User: The target is a bacterial luciferase-like domain-containing protein. Its site combines a strand, a neighbouring helix and surrounding loops.

Target sequence: MAERLGLAVIPGIGWCANEIQAIAREAEEAGFDAIFAAEVNNDVMATAQLMGAATRRIQVGTWIANIYVRHSYACAQSAALIADATDGRFVLGLGVSHPPVNKALGIDMGDAPNALRRYVTAVRSWLKGEGPATHLPQRPAVRPVPLYVAAVTFAHRRGRERARGWHHAVSVVG

Starting minibinder, 67 residues: DDDEFRDIELDLSGLSPSSGNEIAIIALKPLDEPLTLDTPVRITVRDADGNERTSEGPASDSPQVIA

Predicted structure:
């Protein structure tokens, strides 16, 4: 039983759109089951769409989309479109990002766990075509959008041989 | 033995070099399981300068980047 492997990339500092698409194609050719983009110096929803458009089989997704940089309505609309365009290969990872990143953007995270919970609930509602108590026109997503949340542990370790990283709890919201 | 490694070759030679670009390999596992690999991964990365770098990780020693 082969374990599923993903490739996580942080493309926003040095790669242009064509290069984002090239790494997605290379990940697919290399045999990864999924490619994820982290939202550092980039619009991760746009990045995921570029990756999905360049590939045929690999899952594409966000790990994570920062809830503080886009309204849940916009997130849901993008997610639905990406899932439609990729014929269901999109995976939406949501989280609160890293405190230094948010601080640099002037974001007050507030009660981050509750903010995340409310955001996830709202995105789910938008994707079902219900919307949270509004009169906005809303259509259900035409493809499923698997939704994951991340519990980001800020045990950021620096060592010569140690990987830098984020701890994300994988949770299926369905 | 060698038949226990999952070999992966990743060709990044067409990409612009950048010190800010990071990649990580993550295991896609249920939350209630240890973040380890049953099958160790041997990854070879080729960069824009034509250099190849091979990294091997036993299942318990592989870097775990949870994006």

How do they meet?

Reply: All structures and outcomes here are computed predictions, not measurements. The binder's second strand pairs with the target's strand through backbone hydrogen bonds to Gly6, Ala8 and Ile10. Binder Ile8, Leu10 and Leu15 lie against target Phe32, Leu7 and Ile23, respectively. This design is our initial reference, the best so far, and every mutation is in the binder.

User: How does the L10R, N21Q, E22Q, A24Q mutant rank against it?

Reply: Far below, in prediction. No reliable pose emerges. Leu10 rests on target Leu7 in the reference, so a charge there may be costly, but the four mutations cannot be separated.

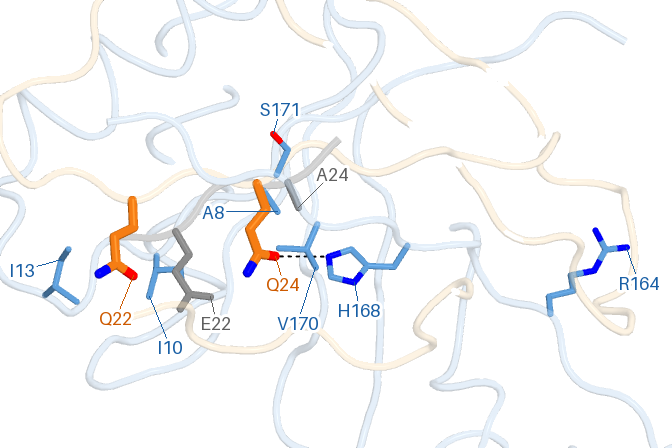
A24Q and E22Q near target Ala8 and Ile10, with old side chains gray, new ones orange and target residues blue. In every panel, a dashed line is a polar contact in that particular model; only those that persist from model to model count as bonds in the text.

User: Do G20F, K29W, D38N and A67N improve recognition?

Reply: No, predicted recognition is about the same. In a shifted pose, Phe20 gains contact with target Pro11 and Ile23, while Trp29 trades a salt bridge to target Glu3 for packing against Arg4. Asn38 removes a like charge near that glutamate. Gains and losses may cancel.

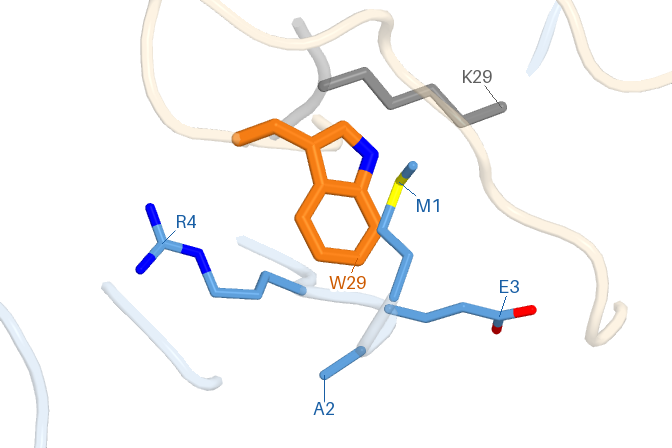
K29W beside target Glu3 and Arg4.

User: Evaluate G14N, N21Y, E22L and A67I.

Reply: Equivalent predicted binding. Though the pose shifts, Tyr21 still meets target Trp15, and Leu22 keeps the backbone bond and packing with target Ile10. Ile67 adds backbone bonds to target Ala150 and Ala151 without net benefit.

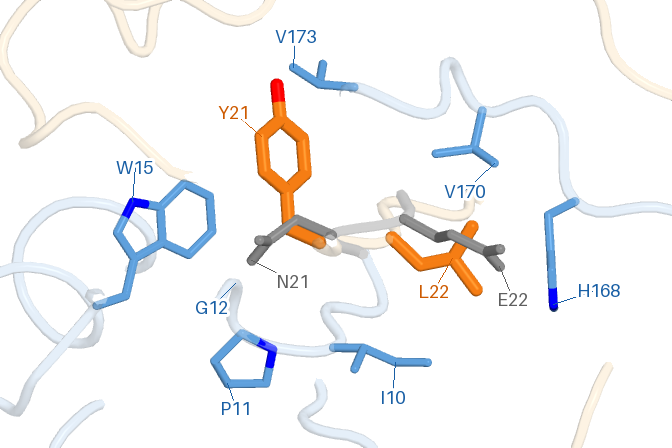
N21Y and E22L near target Trp15 and Ile10.

User: Where do L12I, K29R, I66K and A67G rank?

Reply: Below the reference, as modelled. The pose is uncertain, so the fate of Leu12's contact with target Ile23 and Lys29's salt bridge is unknown.

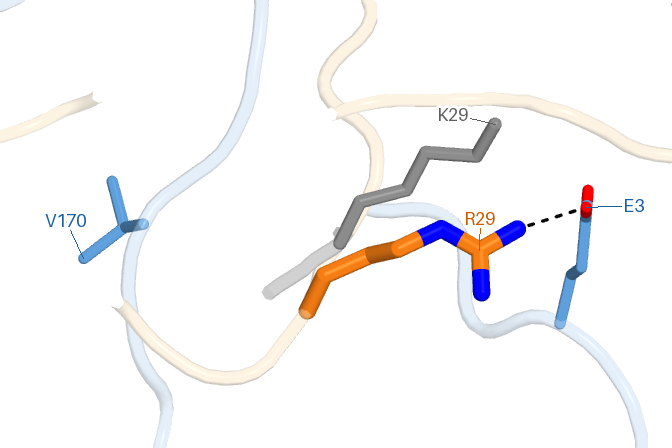
K29R near target Glu3.

User: Is recognition better with G14F, E22I, A24Q and L37A?

Reply: Yes, predicted recognition improves, and this mutant becomes the reference. Gly14 only grazes the target helix, whereas Phe14 covers its Ala22 and Ile23, plausibly burying more nonpolar surface. Ile22 and Gln24 preserve strand pairing as the pose shifts, and Ala37 gives up contact with target Glu3 and Leu5. No mutation earns sole credit.

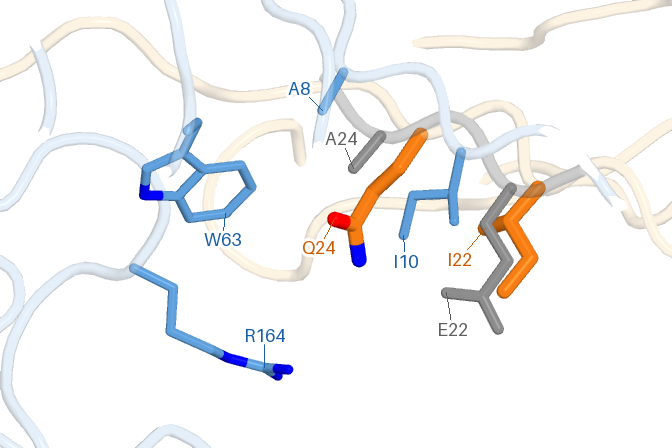
E22I and A24Q by target Ile10 and Ala8.

User: Are N21L, I26A, V41K and S60T better, worse or equivalent?

Reply: Far worse in predicted binding. Leu21 cannot make asparagine's hydrogen bond to the backbone of target Gly12. Ala26 keeps its strand pairing but loses packing on target Gly6 and Ala8, perhaps leaving a gap. Lys41's new salt bridge to target Glu3 does not rescue the mutant.

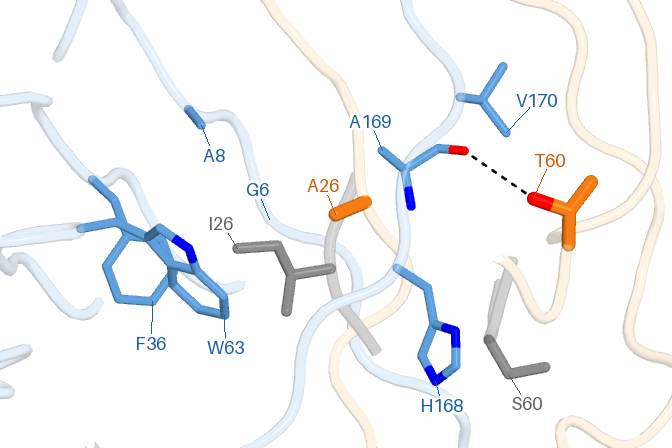
I26A and S60T, with target Gly6, Ala8 and Trp63.

User: How would you rank R6A, E9Q, D11E and S60N?

Reply: Far below the reference in prediction, without a dependable pose. Alanine cannot reproduce Arg6's hydrogen bonds to the backbone of target Glu3 and Gly31, but the cause remains unresolved.

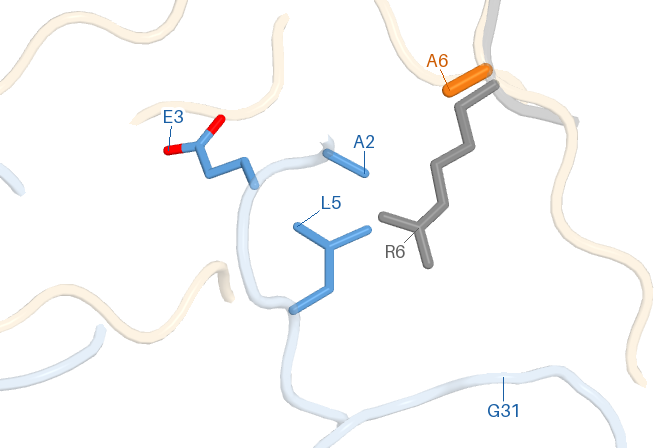
R6A, overlaid on the reference pose, near target Glu3, Leu5 and Gly31.

User: Do I25L, A27I, L35F and S60N aid recognition?

Reply: No, predicted recognition worsens. Leu25 still touches target Phe32 and Ile27 reaches target Ala169, but the pose shifts and binder Ile23 leaves target Val9. These side chains may fit the paired strands less well.

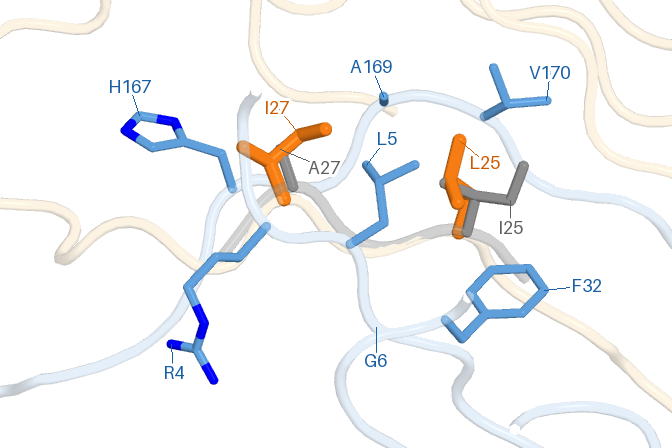
I25L and A27I near target Phe32 and Ala169.

User: What is the verdict on D7N, I22T, I25V and L31A?

Reply: A worse predicted binder. Val25 adds target Leu5 to its Phe32 contact, but Thr22 loses its backbone bond and most contact with target Ile10, and Ala31 leaves target His167. Binder Asn21's bond to target Gly12 also goes, suggesting that end of the pairing loosens.

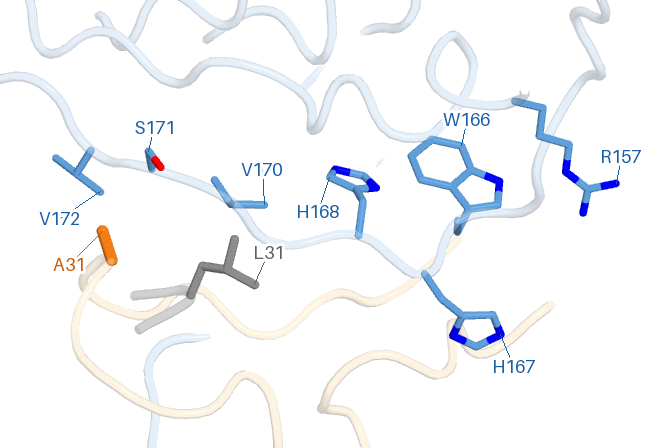
L31A near target His167.

User: Where does the D7N, I25V, I66V, A67F mutant stand?

Reply: Far above the reference in prediction, and it takes over that role. Val25 again touches target Leu5 and Phe32, and binder Leu12 gains target Glu26. Asn7, Val66 and Phe67 make no lasting target contact. Since D7N and I25V also appear in the previous, weaker mutant, the accompanying residues matter, and contacts alone do not explain so large a gain.

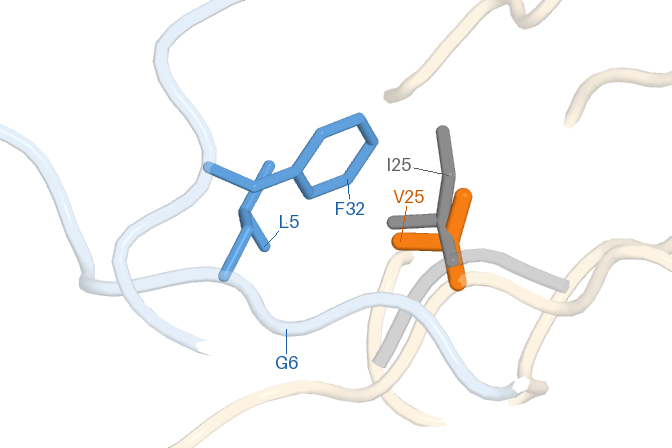
I25V beside target Leu5 and Phe32.

User: Does recognition improve with I22T, Q24R, A27P and L31D?

Reply: No, it is predicted to be essentially unaffected. Here Thr22 keeps both its bond and packing with target Ile10, so threonine need not break the pairing. Arg24 retains the backbone bond to target Ala8. Asp31 loses target Ser171 and Val173, suggesting those contacts are dispensable.

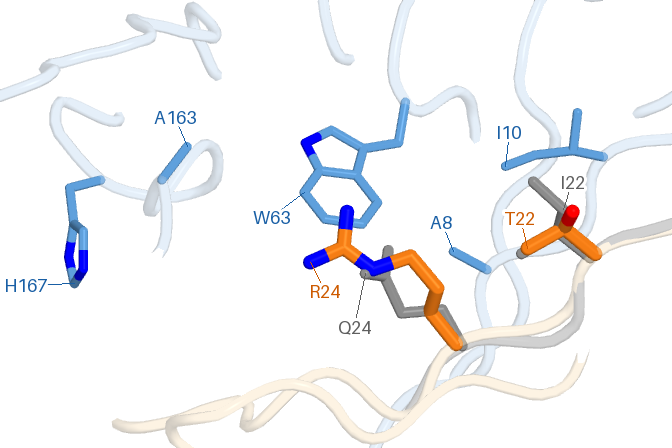
Q24R and I22T by target Ala8 and Ile10.

User: Assess F14S, I22S, Q24A and L31P.

Reply: Predicted binding is worse. Ser14 gives up phenylalanine's packing along the target helix, and Ser22 keeps its backbone bond but stops packing against target Ile10. Ala24 stays paired, while Pro31 moves to target Ala169 and Val170. Binder Leu10 also loses target Leu7 and Phe32, so reduced nonpolar burial is a plausible cause.

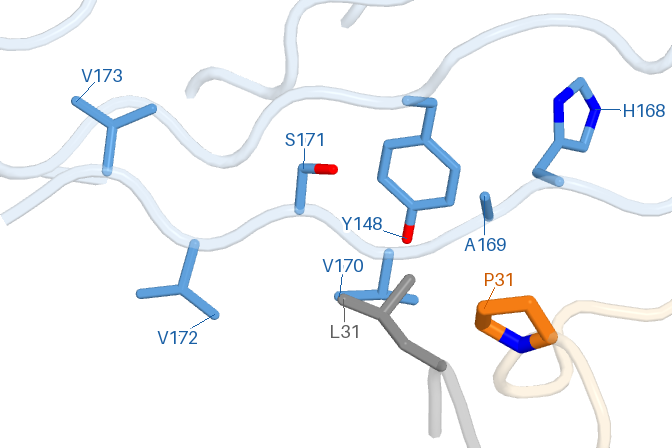
L31P near target Ala169, Val170 and Ser171.

User: How do R6I, G20R, V41A and S62E compare with the reference?

Reply: Far below it, as computed. Ile6 still touches target Leu5 but lacks arginine's bond to target Glu3. Ala41 loses that leucine, and Arg20 only brushes target Ile13. Both mutants replacing Val41 fare badly, which hints that a nonpolar side chain of its size suits this spot.

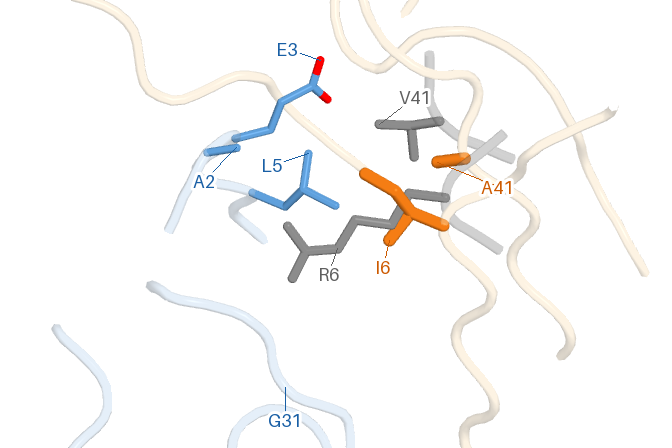
R6I and V41A near target Glu3 and Leu5.

User: Do R6L, E9K, L28F and L31A strengthen recognition?

Reply: No, predicted recognition holds about level. Leu6 also lacks the bond to target Glu3, so losing arginine is probably not enough to explain the earlier declines. Phe28 preserves leucine's backbone bond to target Arg4 and packing on Leu5, Gly6 and Phe36. Lys9 and Ala31 make only glancing contact.

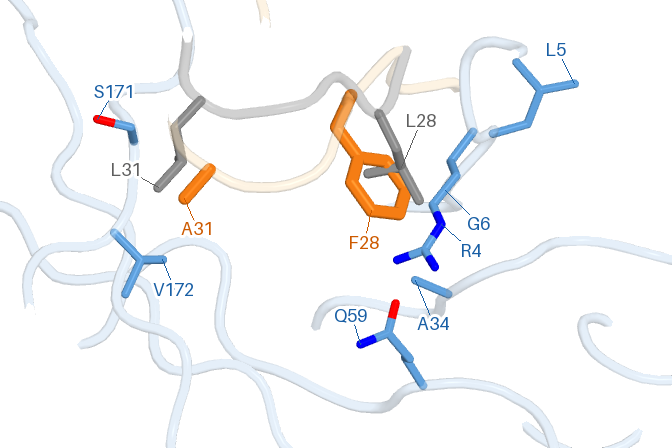
L28F and L31A near target Arg4, Leu5 and Ser171.

User: How do you judge S16N, Q24S, L35W and S60Q?

Reply: A far worse predicted binder, with no trustworthy pose. Ser16 hydrogen-bonds to target Glu19 in the reference, and asparagine might disturb that geometry, though any of the four could be responsible.

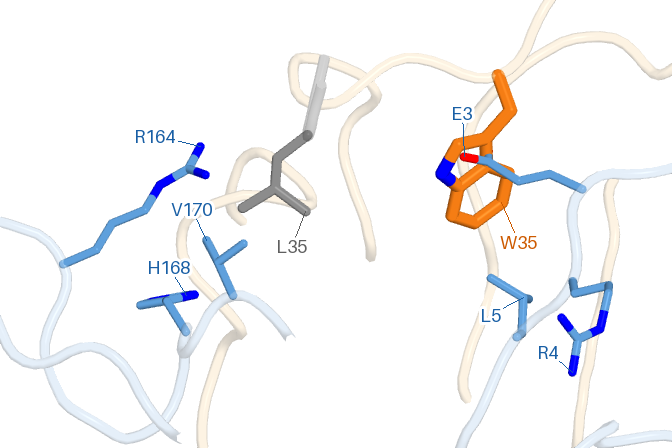
L35W, overlaid on the reference pose, near target Arg4 and Arg164.

User: Which design is best overall?

Reply: The one carrying G14F, E22I, A24Q and L37A, followed by D7N, I25V, I66V and A67F. It is predicted to bind far better than the start, with a confidently modelled interface.

Final sequence: DDDEFRNIELDLSFLSPSSGNIIQVIALKPLDEPLTADTPVRITVRDADGNERTSEGPASDSPQVVF

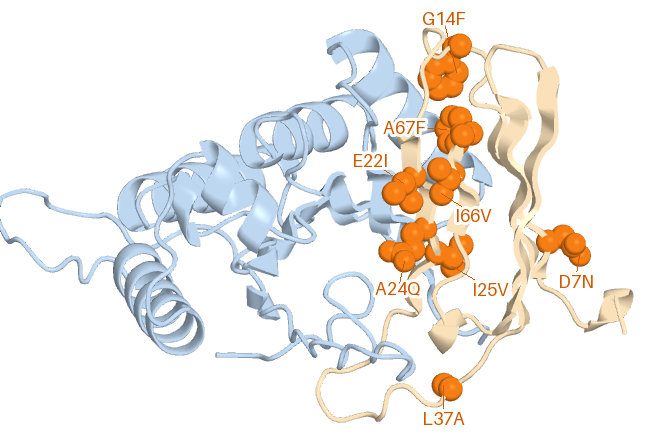
The final complex, with target pale blue, binder pale orange and side chains differing from the start as orange spheres.

User: What does this target want from a binder?

Reply: The predictions favor a paired strand surrounded by nonpolar packing. Binder positions 22, 24, 26 and 28 bond to the backbone of target Ile10, Ala8, Gly6 and Arg4, respectively. Position 22 suits isoleucine, with threonine sometimes tolerated. Position 24 accepts glutamine or arginine, 26 suits isoleucine, and 28 takes leucine or phenylalanine.

On the binder, the models also favor Val25 and Val41 against target Leu5, Leu10 and Ile23 against target Leu7, and Phe14 and Leu15 along the helix. Ser16 and Asn21 supply polar bonds to target Glu19 and Gly12. Positions 6 and 31 appear more forgiving.

The predictions argue against shrinking binder positions 14, 22, 26 or 41 to alanine or serine, and against charge at 10 or 41. Because the mutations come in groups, each of these preferences remains an inference.